# Reading a minibinder's interface with SdhE, mutant by mutant

The starting design was an 85-residue minibinder whose second and third helices lay against a helix and the adjoining loop of its target, the FAD assembly factor SdhE from Rhodospirillales.

Target sequence: MTEPTDSDAVAPLRRRLRFRSWHRGTREADLLLGGFADATLDRLDAAQLARYGELLENNDPDLWDWVTERVPVPADCDSDVMRLLIDYARTRGRG

Starting design: SMRAAILRFRDEKKKAFAARIPKPSEEDEELGKDLIKYLMEVADDPEEVRLAIEDSKDAAKKMKDKKLGRVVVKLIDKLAEEVAQ

In silico complex, binder last:
């Protein structure tokens, strides 16, 4: 029987995802994804953090096309976290 | 220990940044600080250190100052060898 982790058991994953969000390699992607991470990751649960991590595995041109709604989001990627990201992009404006 | 290796990396990185002319950009300085913060926060978990090293190297390859970035990648490779032993 495994002892439950403390209330911040996802903190290592959250730190990794925040770091990866800010260091995508282009200013536009860094600002969008890093800004989203700063605004949102602290309130995501473990499952949502895992789904965000999967989104970050997509290449940035595809992710950008979905987030800016230039291309419809594939059904396989159309999660609650994807919707949060699209909503974030809408309120920050497009670059 | 992994902490000792990370502290050596920190010291070498600080020297490389301090010697850099022209002075590193604010973005590259912030990355340098983020690398150390991230590595130290996961230093007690070998698997997390391994993942953080991979993430750090990917970020260093994307630094604005490409020459400084290559130096940082070499320092990260040295760190990776030290923690793998």
């Amino acid at each position: 029987m495994t002892e439950p982790t403390d209330s911040d058991a996802v903190a290592p994953l959250r730190r990794r995802l925040r770091f990866r969000s800010w260091h995508r390699g282009t200013r536009e992607a860094d600002l969008l994804l890093g800004g989203f991470a700063d605004a949102t990751l602290d309130r995501l649960d473990a499952a949502q953090l895992a789904r965000y991590g999967e989104l970050l595995e997509n290449n940035d041109p595809d992710l950008w096309d979905w987030v800016t709604e230039r291309v419809p989001v594939p059904a396989d990627c159309d999660s609650d976290v994807m919707r949060l990201l699209i909503d974030y992009a809408r309120t920050r404006g497009r670059g | 220990s992994m902490r000792a290796a990370i502290l050596r990396f920190r010291d070498e990185k600080k020297k490389a940044f301090a010697a850099r002319i022209p002075k590193p950009s604010e973005e590259d300085e912030e990355l340098g600080k983020d690398l150390i913060k991230y590595l130290m926060e996961v230093a007690d978990d070998p698997e997390e250190v391994r993942l953080a090293i991979e993430d750090s190297k990917d970020a260093a390859k994307k630094m604005k100052d490409k020459k400084l970035g290559r130096v940082v990648v070499k320092l990260i490779d040295k760190l990776a060898e030290e923690v793998a032993q």

The target presented an aromatic ring, F19, among the arginines R15, R16 and R20. Binder residues L35, Y38, D55 and A59 surrounded that ring, and D55 also formed a salt bridge with target R16. Along the loop, binder L31 and D34 rested against target H23, while binder K62 hydrogen-bonded to the backbone of target R24.

All structures and outcomes here came from computational prediction, with nothing measured at the bench. Each mutant was compared with the baseline, the best design up to that point.

## 1. D34Y

The replacement D34Y was predicted to weaken binding greatly. The aspartate had sat against target H23, and with tyrosine the binder could not be placed reliably. A bulky ring may have fitted poorly there, though no dependable structure showed this.

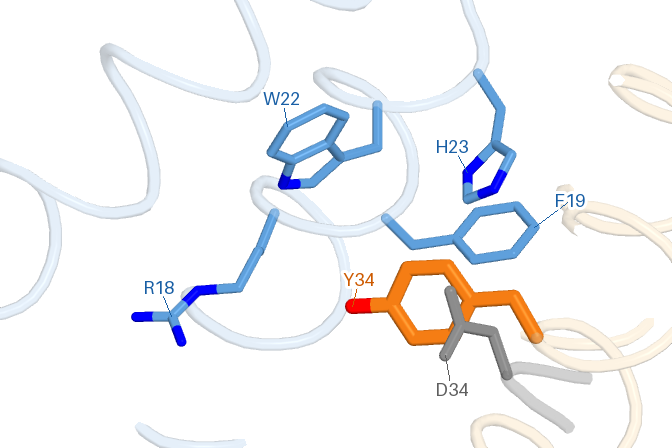
D34Y with target R18, F19, W22 and H23, showing the old side chain in gray, the new one in orange and target residues in blue. Dashes in these pictures mark polar contacts in a single prediction; the text follows the consensus of the predictions, so the two can differ.

## 2. Y38W

With Y38W, predicted affinity fell. Tyrosine had contacted target R16 and F19, and the larger tryptophan kept both while reaching target R15. The contacts did not explain the loss, a reminder that touching more of a target need not improve a design.

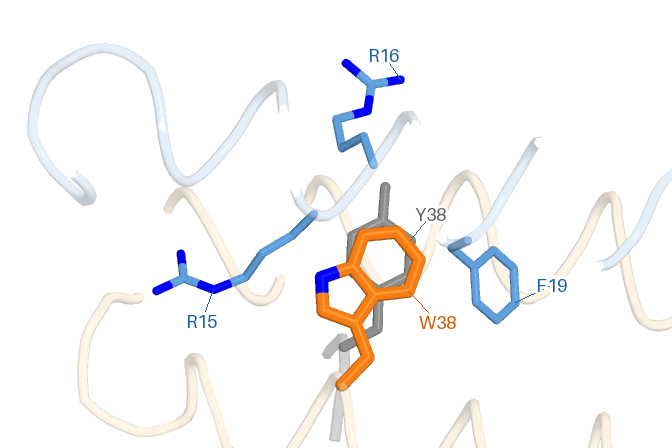
Y38W beside target R15, R16 and F19.

## 3. A59S

A59S left predicted affinity about the same and was not kept. Alanine and serine both lay against target F19, suggesting that this spot could accommodate a hydroxyl on a small side chain.

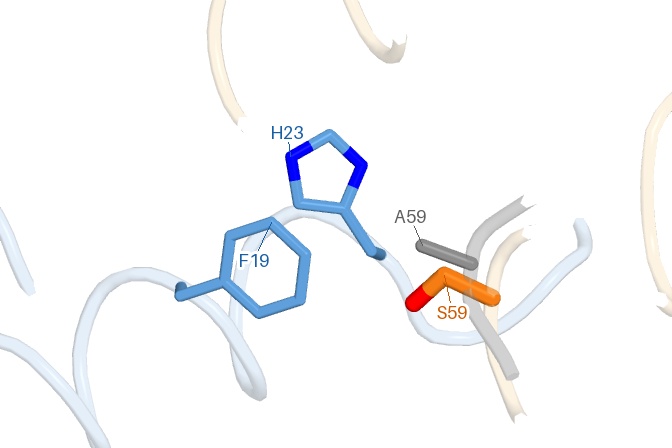
A59S with target F19 and H23.

## 4. D34H, E48F and L51D

The mutant combining D34H, E48F and L51D was expected to be a weaker binder. Binder H34 kept the contact with target H23 and added a hydrogen bond. Binder F48 settled against target P12, which the glutamate had only grazed, and binder D51 added a salt bridge to target R16, the leucine's former neighbour. Each contact looked reasonable, so the source of the loss was unclear.

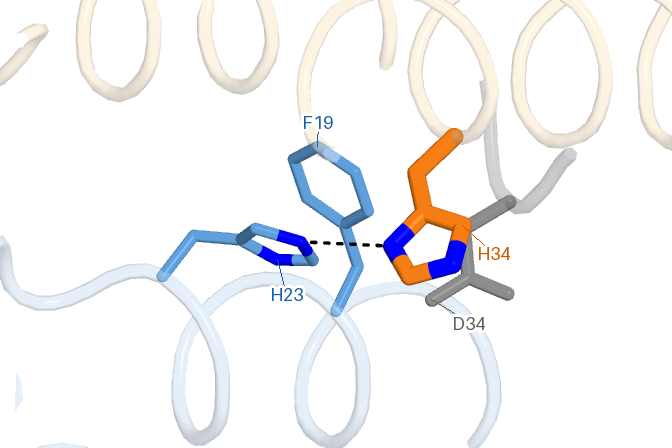
D34H with target F19 and H23.

## 5. E41S and K62A

Together, E41S and K62A were expected to hurt binding. Serine retained the glutamate's contact with target R15. Alanine, however, lost the lysine's hydrogen bond to the target R24 backbone and scarcely reached target R24 and G25. Binder L51 also lost contact with target R16. A looser hold on the loop was a plausible cause, although neither replacement was tried alone.

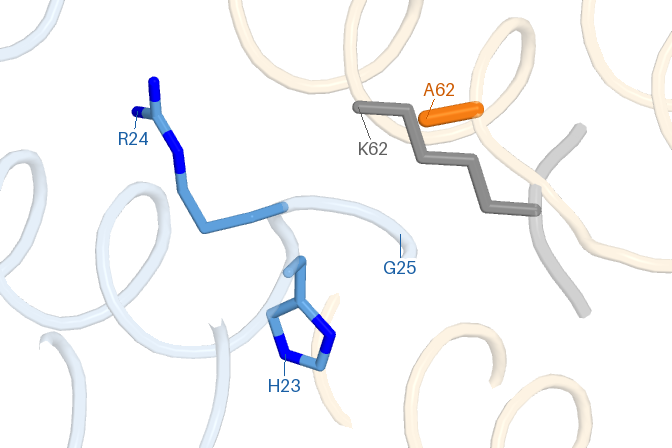
K62A beside target H23, R24 and G25.

## 6. Y38S

Predicted binding was essentially unchanged by Y38S, so the baseline stood. Serine still met target F19 but gave up the tyrosine's contact with target R16, and binder D55 stopped packing against that arginine too. The tyrosine ring apparently offered little net benefit in this design.

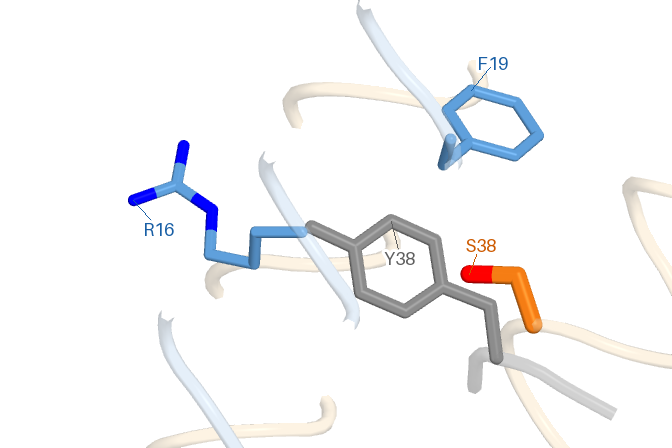
Y38S with target R16 and F19.

## 7. E27L and L51W

Pairing E27L with L51W lowered predicted affinity. Binder E27 had brushed target R27, whereas leucine found no lasting partner. At binder position 51, tryptophan spread beyond target R16 to R15 and F19, and the binder sat differently. Accommodating the large ring may have disturbed the fit elsewhere.

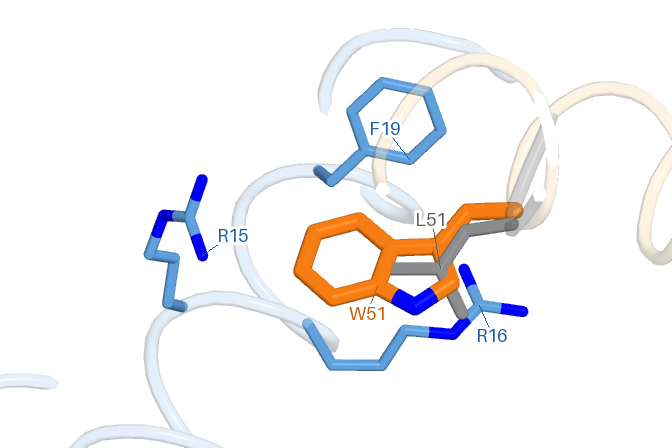
L51W with target R15, R16 and F19, the old binder superimposed on the new pose.

## 8. E27Q and Y38W

The combination of E27Q and Y38W was predicted to strengthen binding, and it became the baseline. Where the glutamate had brushed only target R27, glutamine lightly touched target G25, T26, R27 and D30. Tryptophan again added target R15 to the tyrosine's partners, R16 and F19.

Because Y38W alone had been unfavourable, the difference between those two mutants belonged to E27Q. A neutral amide may have suited the neighbourhood of acidic target D30 better than another acid did. Whether glutamine needed the tryptophan alongside it remained untested.

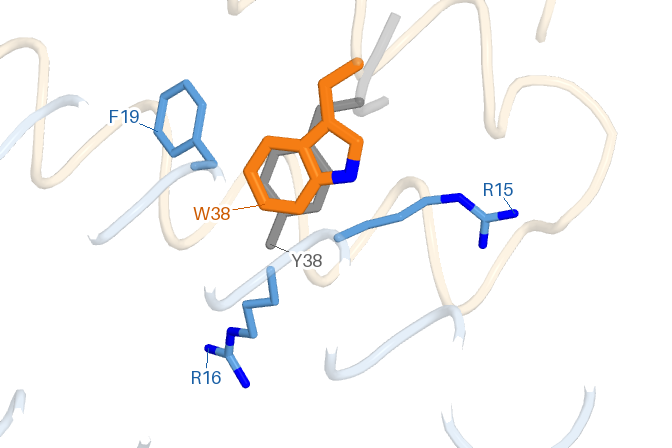
Y38W with target R15, R16 and F19.

## 9. W38Q, E48Y and L51W

With W38Q, E48Y and L51W, predicted affinity dropped sharply. In the baseline, binder W38 covered target R15, R16 and F19, binder E48 touched target P12 and formed a salt bridge with R15, and binder L51 met target R16. The mutant had no trustworthy placement, so the effects of disturbing these contacts could not be separated.

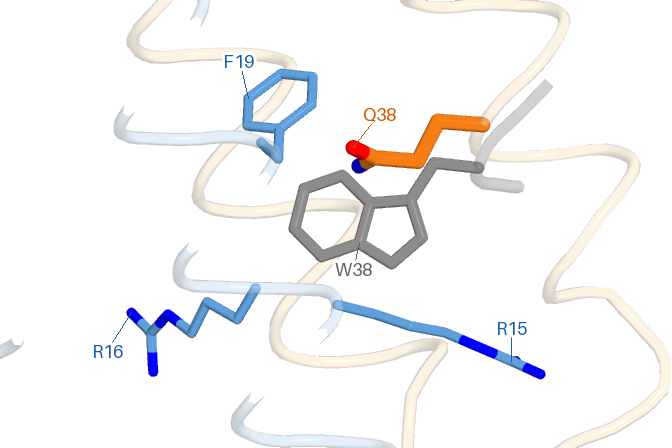
W38Q beside target R15, R16 and F19.

## 10. L35M

L35M raised predicted affinity and was carried forward. Both side chains lay against target F19, but flexible, unbranched methionine may have followed the ring more closely.

The surroundings shifted as well. Binder D55 gained a salt bridge with target R20 while losing its packing against R16 and R20, and binder K64 hydrogen-bonded to the target G25 backbone. Binder K37 came near the similarly charged target R18.

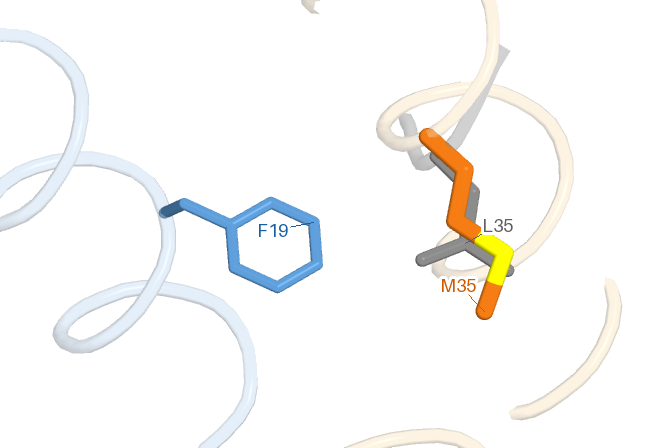
L35M with target F19.

## 11. D34P and L51V

The mutant carrying D34P and L51V was expected to be a much weaker binder. Binder D34 had contacted target F19 and hydrogen-bonded to H23, while binder L51 had rested on target R16. No reliable complex emerged. Proline lacks a backbone amide hydrogen and may have distorted the binder's second helix, though valine could also have contributed.

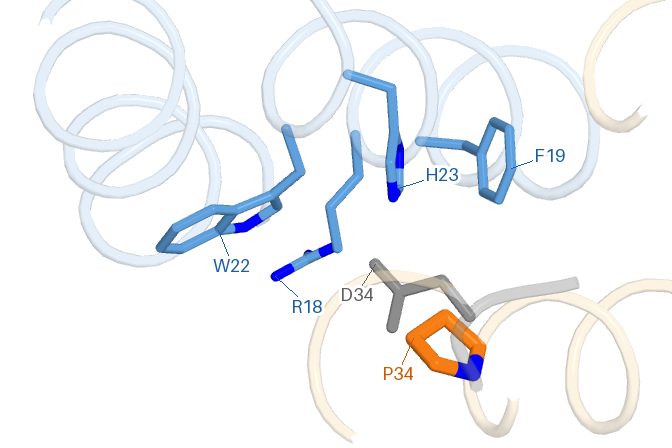
D34P with target R18, F19, W22 and H23.

## 12. M2I, K37D and L51K

Taken together, M2I, K37D and L51K were expected to help binding, and all three entered the baseline. Binder position 2 had no consistent target contact before or after. K37D removed a positive charge near target R18 and left an aspartate just reaching target R15. L51K preserved contact with target R16 but put like charges side by side.

Around target R15, binder D34 gained a salt bridge and E41 gained packing, while binder E48 lost its salt bridge and V42 its packing. Binder D55 settled against target R16 again, and binder K64 lost its bond to the loop. A better charge match at position 37 may have outweighed any repulsion at 51, but no mutant isolated it.

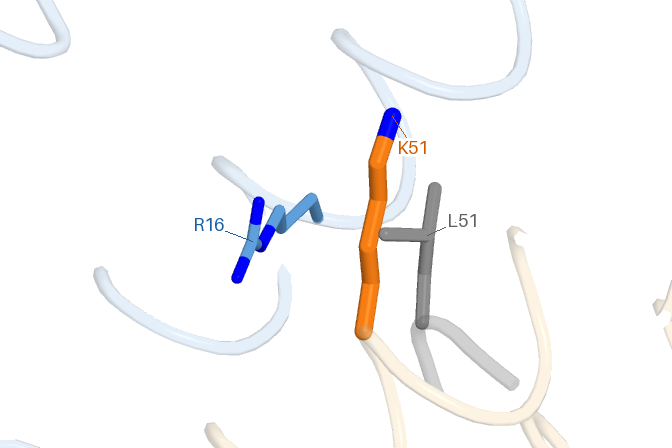
L51K beside target R16.

## 13. E30R and K51E

E30R with K51E made little difference to predicted affinity, and neither was retained. Binder R30 lay against target W22 and H23, where glutamate had only skimmed H23. Binder E51 replaced the like-charge pairing at target R16 with a salt bridge.

Binder V42 and E48 recovered their interactions with target R15, and binder K62 bonded to the target H23 backbone, but binder D34 lost its salt bridge to target R15. These gains and losses may have cancelled.

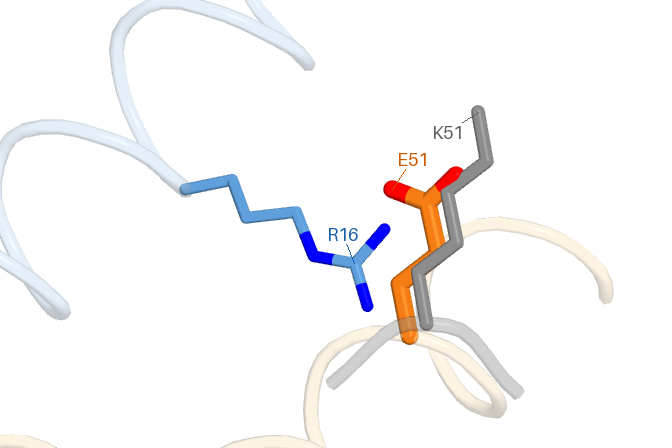
K51E beside target R16.

## 14. D34T, D37W and K51E

Introducing D34T, D37W and K51E was predicted to weaken binding severely. Binder D34 had engaged target R15, F19 and H23, with binder D37 near target R15 and binder K51 against target R16. The mutant's placement was uncertain. Since K51E had been tolerated alongside E30R, suspicion fell more on the two lost aspartates or the added bulk.

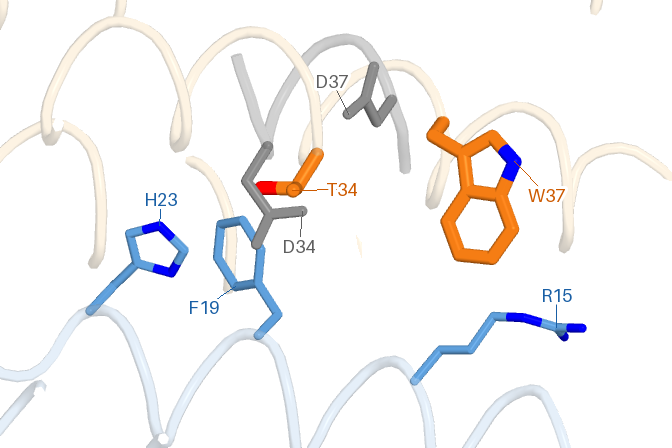
D34T and D37W with target R15, F19 and H23.

## 15. D55Q

D55Q caused a steep fall in predicted affinity. The aspartate had touched target F19 and formed salt bridges with both target R16 and R20. Glutamine, which is longer and uncharged, yielded no convincing complex. This single replacement suggested that a short acid between the arginines was central to the interface.

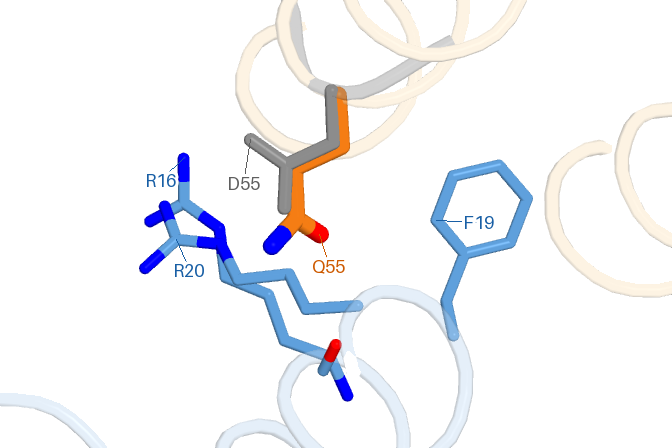
D55Q with target R16, F19 and R20, the mutant superimposed on the earlier design's pose.

## 16. D34Y and A59I

D34Y plus A59I was expected to hurt binding badly. Tyrosine removed the acid that had paired with target R15 and hydrogen-bonded to H23, while isoleucine added bulk where alanine had met target F19. The new contacts could not be determined. D34Y alone had been very costly in the starting design, so this said little about isoleucine.

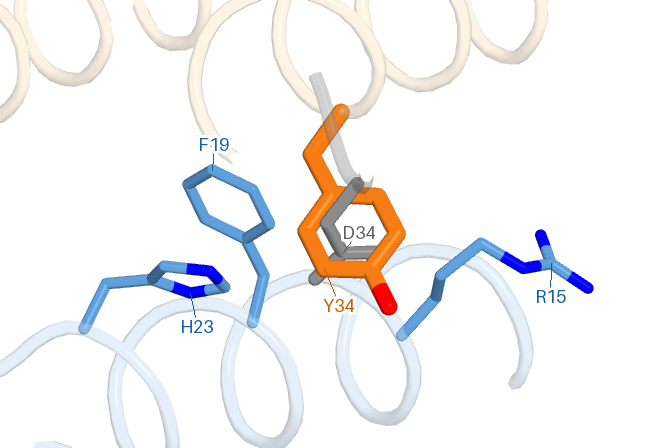
D34Y with target R15, F19 and H23.

## 17. D34L, K51M and E54D

The mutant with D34L, K51M and E54D was expected to bind far more weakly. Leucine resembles aspartate in shape but could not supply its polar bonds to target R15 and H23. Binder K51 and E54 had both met target R16, the latter through a salt bridge. Without a dependable structure, blame remained uncertain, although every mutant that replaced binder D34 had fared worse.

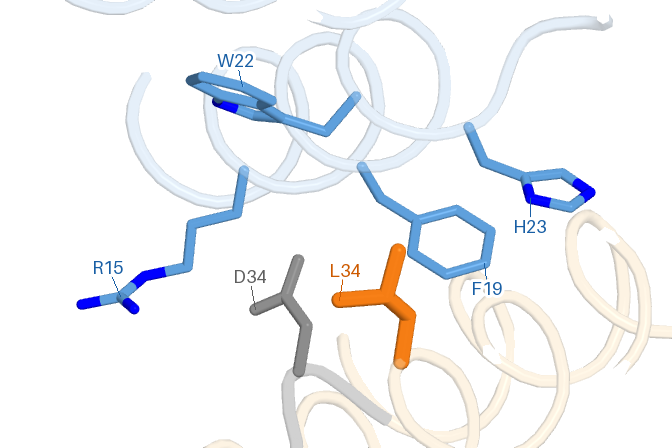
D34L with target R15, F19, W22 and H23.

## 18. W38K and A59T

With W38K and A59T, predicted affinity fell a long way. Tryptophan had spanned target R15, R16 and F19, and alanine had sat against the same F19 ring. The mutant found no reliable position. Lysine may have been repelled by the arginines, or branched threonine may have crowded a spot that accepted serine.

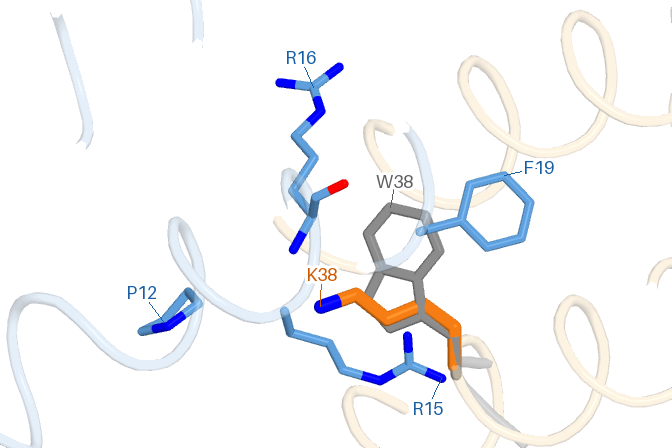
W38K with target P12, R15, R16 and F19, the mutant superimposed on the earlier design's pose.

## 19. E26D, W38D and K51E

Combining E26D, W38D and K51E was predicted to weaken binding substantially. Binder position 26 made no sustained target contact in either form. Binder D38 kept target R15 and F19, forming a salt bridge with R15, but no longer reached R16. Binder E51 formed a salt bridge with target R16 in place of the lysine's like-charge contact.

Meanwhile, binder D34 and E54 lost their bridges to target R15 and R16, respectively. The new acids may simply have displaced existing partners, at the price of the tryptophan's broad surface.

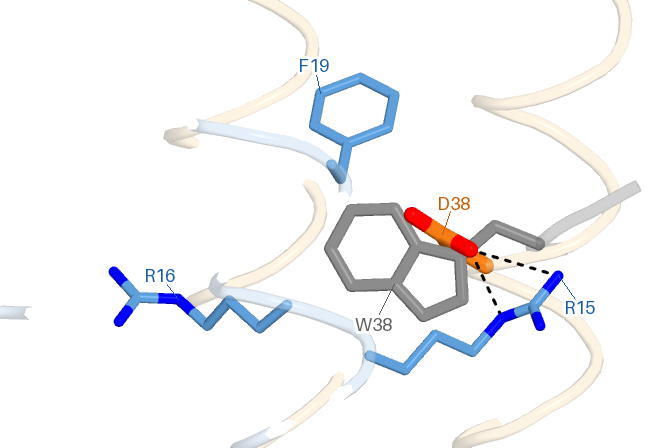
W38D with target R15, R16 and F19.

## The best design and what SdhE asked of it

The best design was mutant 12, which carried M2I, E27Q, L35M, K37D, Y38W and L51K. It was predicted to bind far more strongly than the start, and its interface was modelled with confidence.

Final design: SIRAAILRFRDEKKKAFAARIPKPSEQDEELGKDMIDWLMEVADDPEEVRKAIEDSKDAAKKMKDKKLGRVVVKLIDKLAEEVAQ

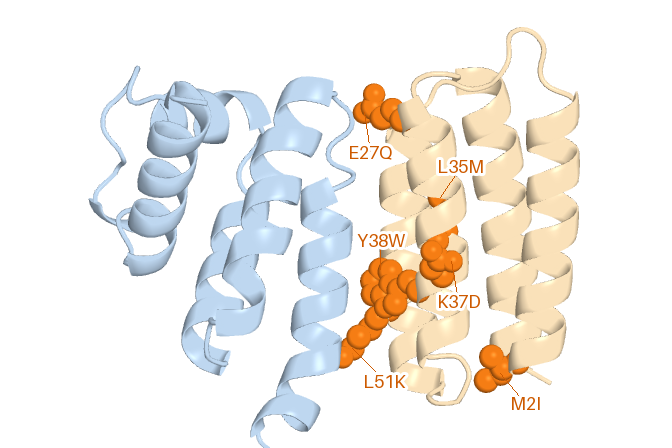
The whole final complex, with the target in pale blue, the binder in pale orange and side chains that differ from the start as orange spheres.

The predictions favoured a binder that enclosed target F19 and placed acids precisely among the nearby arginines. The clearest preferences were for aspartate at binder position 55, bridging target R16 and R20, and at position 34, engaging target R15 and H23. Binder E41 and E54 added salt bridges to target R15 and R16, respectively.

Around target F19, the favoured binder residues were methionine at 35, a small side chain at 59 and tryptophan at 38, the last only in company with glutamine at 27. In the final model, that glutamine hydrogen-bonded to target D30, while binder K62 held the target R24 backbone.

The predictions argued against replacing either key aspartate. Less directly, because the evidence came from combined replacements, they discouraged a charge at binder position 38, tryptophan at 51 and alanine at 62. They also gave no reason to add salt bridges for their own sake, particularly where the target arginine already had a partner.